Minibinder substitutions against a Rhizobium response regulator

The target is a response regulator from an unclassified Rhizobium, possibly a single domain of it: MTTPLALDGCAVLVVEDNYFVAVDTQRTLITAGAVVFGPAANEQDAMRMMQTMSPTFAVVDVNLGQGPSFHVAEALADRGVPFIFVTGYSDLDAPDRFKDIVRIEKPAPMENIVNELHRMKKDILARPS

Starting minibinder: SFTPRELAEGLVYQMKNVYNEAQAERLARELKEQFRAMGVSDEDYAEFIRIAEEMAANPENYPPVQELSDGQKELLKEAVRRFKQ

In silico complex, binder last:
């Protein structure tokens, strides 16, 4: 019997336009026990993956190289997929709909991403039916 | 650390967000700075260029390059030229 990893059973969609950040995020999440979808470099790829896959969580950059956009977040929310934002300092205020969504500011330790997803996983598992 | 092939895959990955020559120039400039900050050696940089040239010249052999639009494939060639400058 092995001890479960923090993100065992999680399938995480990563949406990040910077390849090296995306790969570091993917490696970190896989090491924590997750399956990683993508990483998606842009909104079109992220939307396509949401249509064909069933992520349990997502990690989403607000700025995918074209300025701040919340289209991916809106699609995730419409599908009931919990997510967190990873943002740079120049990002604009989120719509009120997303004001309570966790934001991790760049550059941030990858452990912060794992810890927040783990907290969200535990909150979901603790819910009464 | 990233291998020269992973650096070239990184370039192609980021080409999905490039639609004109000004953006290709900016990407090449930013990646050069990032490679320097990452400690990419001169030998690995030269190998990166060789791989990126191969990918740009032979898109049919590289599915990620095949996924780029025809315009983006041409802009990839432009970005590779700028890494050599």
């Amino acid at each position: 019997m092995t001890t479960p990893l923090a993100l065992d059973g999680c399938a995480v969609l990563v949406v990040e336009d910077n390849y090296f950040v995306a790969v570091d995020t993917q490696r970190t999440l896989i090491t924590a026990g997750a399956v990683v979808f993508g990483p998606a470099a842009n909104e079109q790829d992220a939307m396509r993956m949401m249509q064909t896959m069933s992520p349990t969580f997502a990690v989403v950059d607000v700025n995918l190289g074209q300025g701040p956009s919340f289209h991916v977040a809106e699609a995730l929310a419409d599908r009931g997929v919990p997510f967190i934002f990873v943002t740079g300092y120049s990002d604009l205020d989120a719509p009120d709909r997303f004001k309570d969504i966790v934001r991790i500011e760049k550059p941030a330790p990858m452990e912060n991403i794992v810890n927040e997803l783990h907290r969200m996983k535990k909150d979901i598992l603790a819910r009464p039916s | 650390s990233f291998t020269p092939r992973e650096l070239a895959e990184g370039l192609v990955y980021q080409m999905k967000n490039v639609y004109n020559e000004a953006q290709a120039e900016r990407l090449a400039r930013e990646l050069k700075e990032q490679f320097r900050a990452m400690g990419v050696s001169d030998e690995d940089y030269a190998e990166f260029i060789r791989i990126a040239e191969e990918m740009a010249a032979n898109p049919e052999n590289y599915p990620p390059v095949q996924e780029l639009s025809d315009g983006q494939k041409e802009l990839l060639k432009e970005a590779v030229r700028r890494f050599k400058q």

All structures and outcomes here come from a prediction model, not from measurement, and real binding may differ.

1. A57E is evaluated for its predicted effect on binding, and the call is strongly unfavorable. A57, in the binder's third helix, has no lasting contact with the target, yet with glutamate there the complex cannot be reliably placed. The contacts do not explain this, though a larger, charged side chain might disturb the binder's fold.

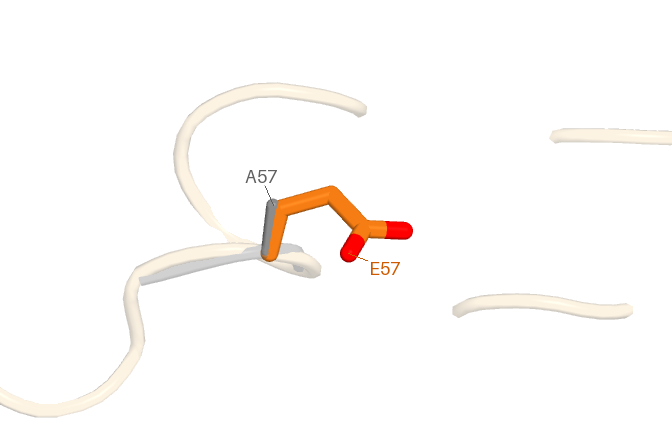
A57E overlaid on the earlier pose, with the old side chain gray and the new one orange; target residues, blue in other close-ups, are too distant to draw. Here and below, any dashes link polar atoms that lie close in one sampled model; the text goes by what most predictions agree on, which may be fewer bonds.

2. For F35N, predicted binding is far lower. F35, in the binder's second helix, rests against target F20, and the asparagine variant finds no dependable binding mode. A small polar amide is probably a poor replacement for a ring that covers a hydrophobic neighbor.

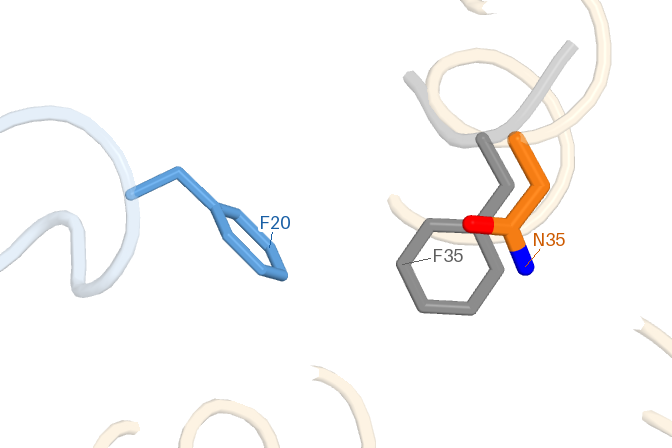
F35N overlaid on the earlier pose, with target F20.

3. The N17Y variant is predicted to bind much less strongly than the running best, still the starting design. N17, in the binder's first helix, hydrogen bonds to the backbone of target A41. With tyrosine, the docking becomes uncertain. The bulky ring likely cannot fit where a short amide reaches the target's main chain.

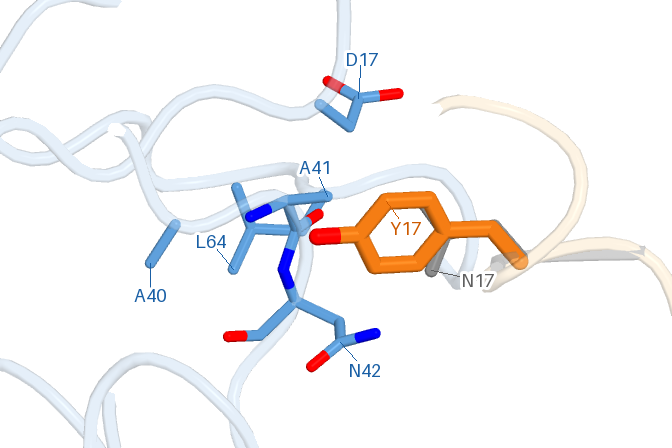
N17Y overlaid on the earlier pose, with target D17, A40, A41, N42 and L64.

4. If K16T is tested, it is expected to come out far behind the running best. Binder K16, in the first helix, lies against target A41 and forms a salt bridge with target D45. The variant has no convincing bound arrangement, plausibly because threonine lacks both the reach and the positive charge for those contacts.

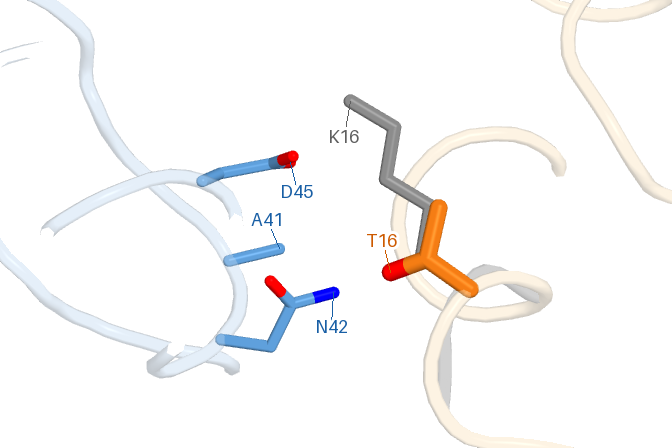
K16T overlaid on the earlier pose, with target A41, N42 and D45.

5. The computed call on E6K is strongly unfavorable. E6, early in the binder's first helix, forms a salt bridge with target R27. With lysine, the model cannot settle on a complex. Reversing the charge presumably turns an attraction into a repulsion.

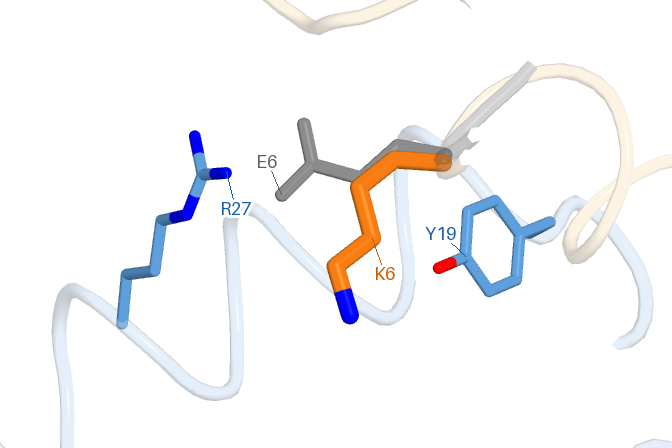
E6K overlaid on the earlier pose, with target Y19 and R27.

6. For F35H, modelled binding is much lower. Histidine keeps a ring where binder F35 meets target F20, but again no reliable placement emerges. Together with F35N, this suggests that the position needs phenylalanine's size or nonpolar character, and that a smaller, polar ring is not enough.

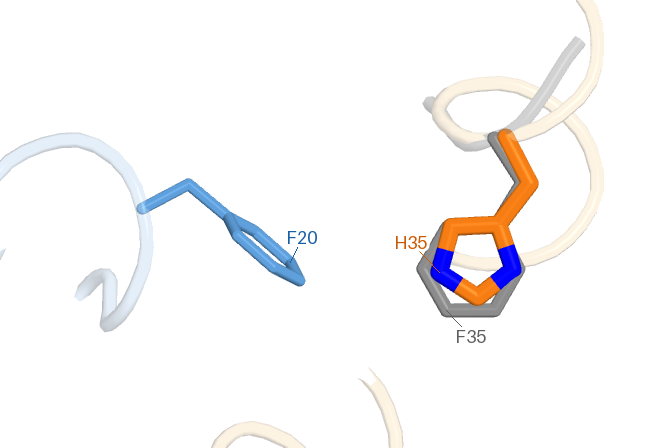
F35H overlaid on the earlier pose, with target F20.

7. It seems from the prediction that the F2Y variant binds far less strongly than the running best. F2, in the binder's N-terminal loop, nestles against target F20 and V23. Tyrosine adds only a hydroxyl, yet leaves the binding mode unresolved. The extra polar group may be crowded or poorly solvated at this hydrophobic patch.

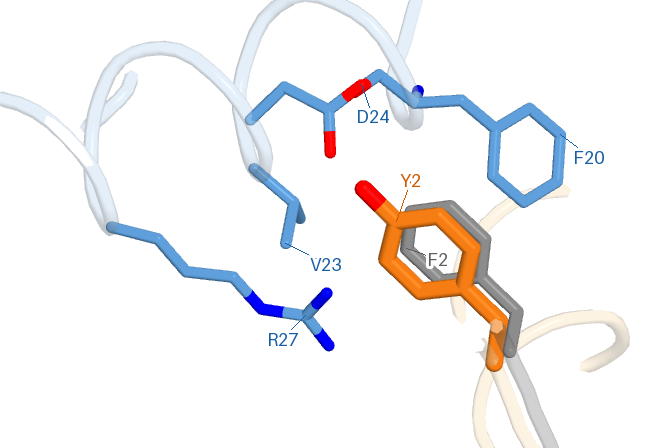
F2Y overlaid on the earlier pose, with target F20, V23, D24 and R27.

8. If Q34E is tested, it is predicted to come out ahead of the running best. Q34, in the binder's second helix, leans on target F20, whereas E34 hydrogen bonds to target N18. Binder Q14 also gains contact with N18. A carboxylate is a good acceptor for an asparagine amide, and this pairing may anchor the edge of the hydrophobic patch. Q34E is carried forward.

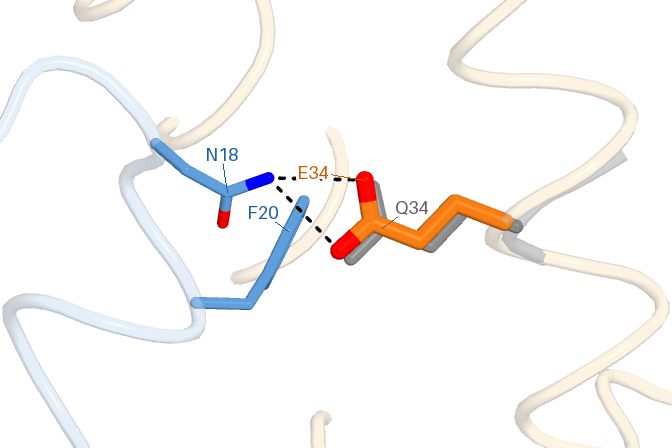
Q34E with target N18 and F20.

9. Y13W is evaluated next, and the predicted effect is unfavorable. Y13, in the binder's first helix, hydrogen bonds to the backbone of target E16, A40 and A41 while touching D17, Y19 and A41. W13 packs against target D17, Y19, P39, A40 and A41 but loses those bonds. Binder Q14 gains contact with target Y19, while binder E9 loses its hydrogen bond to it. Broader packing apparently cannot make up for the lost polar contacts.

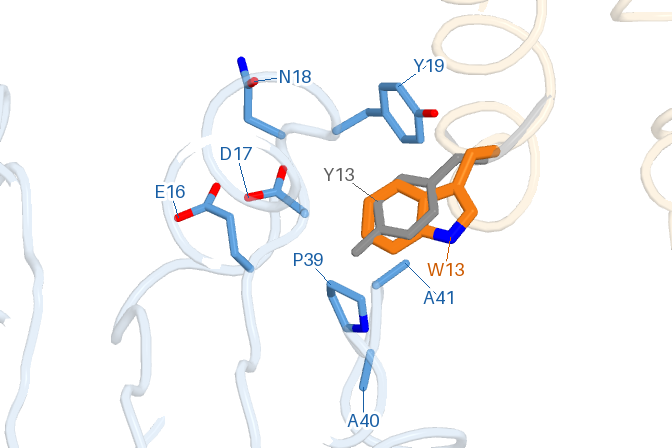
Y13W with target E16, D17, N18, Y19, P39, A40 and A41.

10. For K32R, predicted binding is about steady. Neither lysine nor arginine makes lasting contact with the target from this spot in the binder's second helix. Exchanging long, positive side chains away from the interface would be expected to matter little. The running best keeps K32.

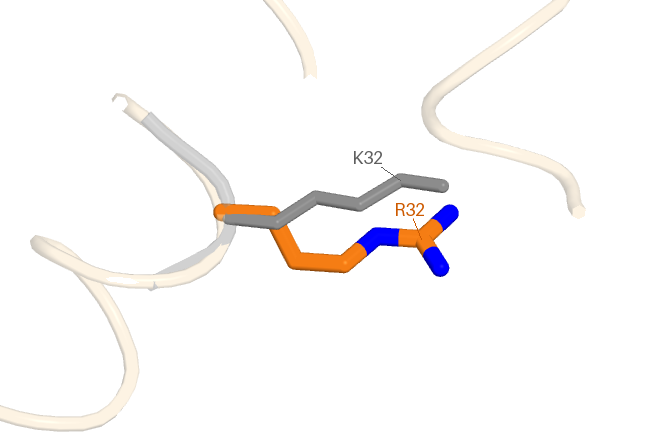
K32R, with no target residue near enough to draw.

11. The P64D variant is predicted to bind about as strongly as the running best. Position 64, in the binder's fourth helix, stays off the interface with either residue. The model tolerates a more flexible backbone and a negative charge here, but the substitution brings no clear gain and is not kept.

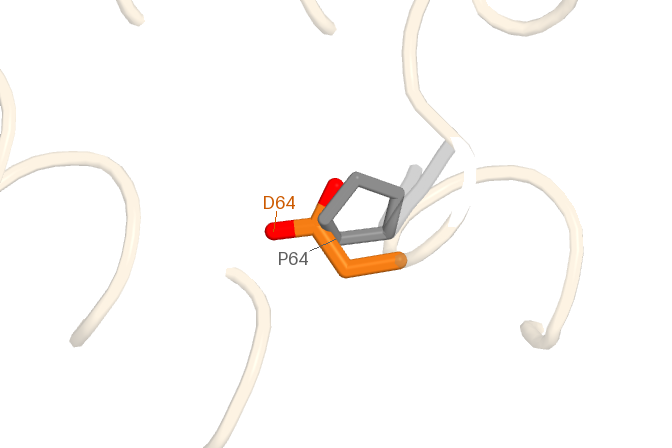
P64D, with no target residue near enough to draw.

12. If G10Y is tested, it is expected to land far behind the running best. G10, in the binder's first helix, only grazes target Y19 and F20, while Y10 presses against both. Binder E9 gains packing with target Y19, and binder Y13 with N18 and A22. However, binder F2 leaves target V23, binder L7 leaves F20, and Y13 loses its bond to the A40 backbone. Glycine probably lets the helix sit close, and the ring wedges it out of position.

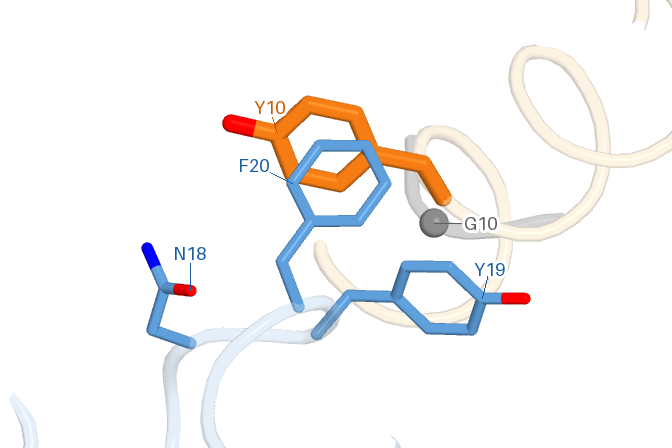
G10Y with target N18, Y19 and F20.

13. The computed call on M38L is neutral. M38, in the binder's second helix, lies against target F20. Leucine keeps that contact, and binder E34 now touches F20 too. A similarly sized hydrophobic side chain seems to serve equally well. The running best keeps M38.

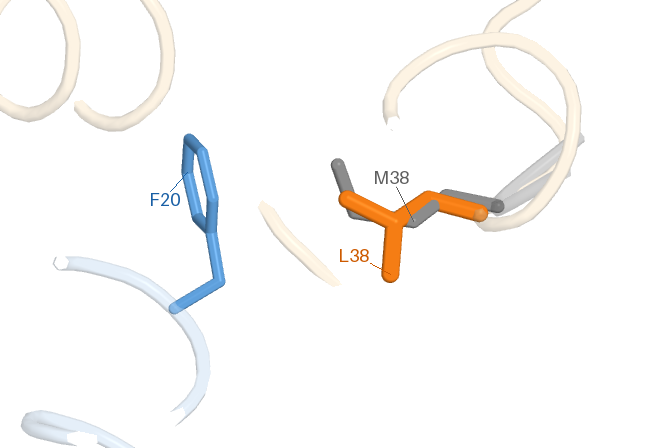
M38L with target F20.

14. For M38N, predicted binding is far lower. Unlike methionine or leucine, asparagine fails to hold contact with target F20, and binder Y13 loses its hydrogen bond to the backbone of target A41. The comparison suggests that position 38 needs nonpolar bulk, and that losing it loosens contacts elsewhere.

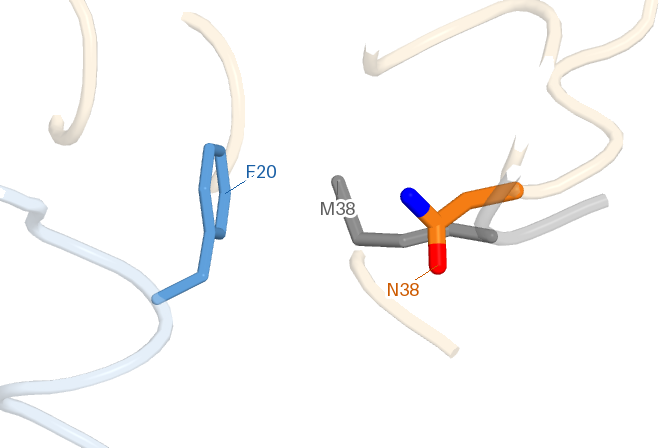
M38N with target F20.

15. It seems from the prediction that the Y19H variant binds more strongly than the running best. This is the binder's own Y19, in the loop after its first helix, and neither it nor H19 keeps contact with the target. Nearby, binder N17 gains a hydrogen bond to target N42. The benefit is probably indirect, perhaps a loop adjustment that positions N17 better. Y19H is carried forward alongside Q34E.

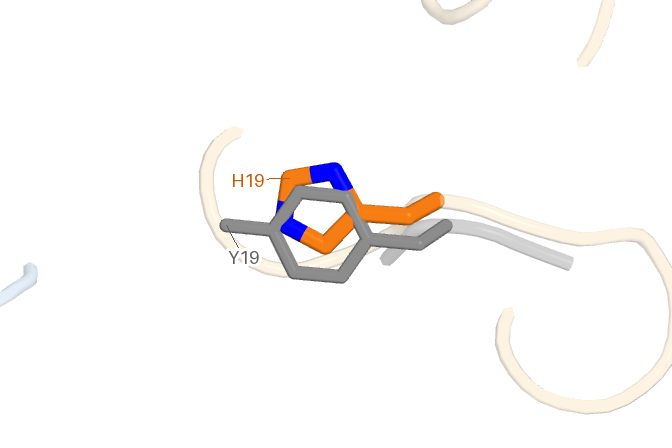
Binder Y19H, with no target residue near enough to draw.

16. If E6R is tested, it is predicted to fall far behind the running best. Arginine replaces the binder glutamate that pairs with target R27, and no dependable complex results. Lysine fares the same way, which supports the inference that a positive charge is unwelcome opposite R27.

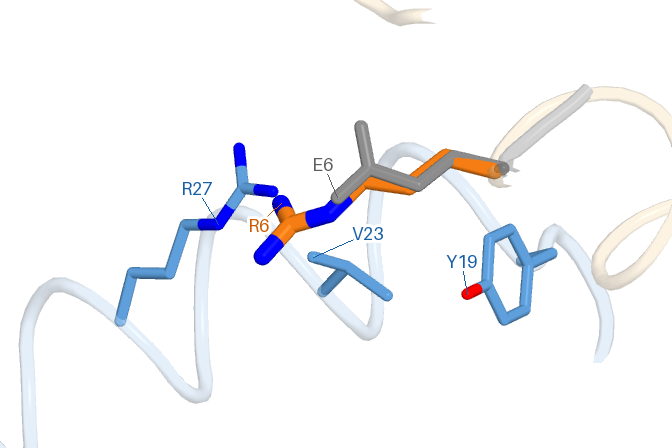
E6R overlaid on the earlier pose, with target Y19, V23 and R27.

17. F2L is evaluated for its predicted effect on binding, and the call is strongly unfavorable. Binder F2 spans target F20 and V23, but leucine reaches only F20. The hydrogen bonds from binder E9 to target Y19 and from binder N17 to target N42 also disappear. With F2Y, this suggests a close fit to phenylalanine, leucine being too small and tyrosine too long or polar.

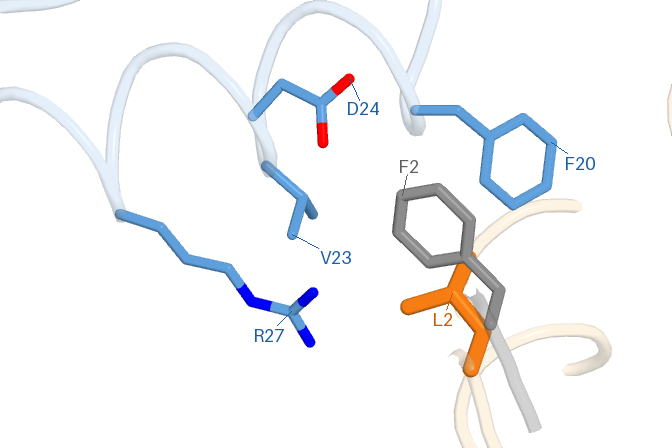
F2L with target F20, V23, D24 and R27.

The best design overall carries Q34E and Y19H, has a confidently modelled interface, and is predicted to bind far better than the start: SFTPRELAEGLVYQMKNVHNEAQAERLARELKEEFRAMGVSDEDYAEFIRIAEEMAANPENYPPVQELSDGQKELLKEAVRRFKQ

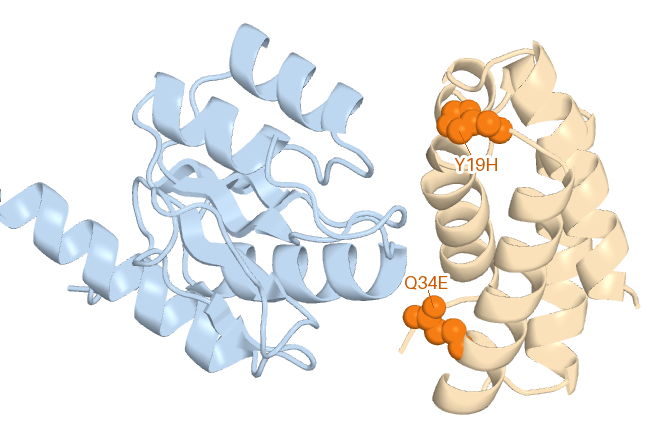
The final complex, with the target pale blue, the binder pale orange, and the side chains changed by Y19H and Q34E as orange spheres.

The predictions favor a binder that surrounds target F20 with nonpolar side chains, here F2, L7, F35 and M38, with F2 also covering target V23. Phenylalanine is preferred at binder positions 2 and 35, methionine or leucine suits 38, and glycine at 10 appears to leave room for a close approach.

Around this patch, the predictions favor matched polar partners. Binder Y13 and N17 hydrogen bond to the target's loop backbone, Y13 at E16, A40 and A41, and N17 at A41. Binder E34 bonds to target N18, N17 to target N42, and E9 to target Y19, while Q14 lies along target D17 and N18 and bonds to the Y19 backbone. Position 6 calls for a negative charge facing target R27, and position 16 for a long, positive side chain facing target D45. Histidine at binder position 19 seems to help indirectly.

The predictions argue against more polar replacements at binder positions 2, 35 and 38, leucine at 2, positive charge at 6, threonine at 16, and larger rings at 10, 13 or 17. Away from the interface, the substitutions tried at 32 and 64 are tolerated, but glutamate at 57 is best avoided.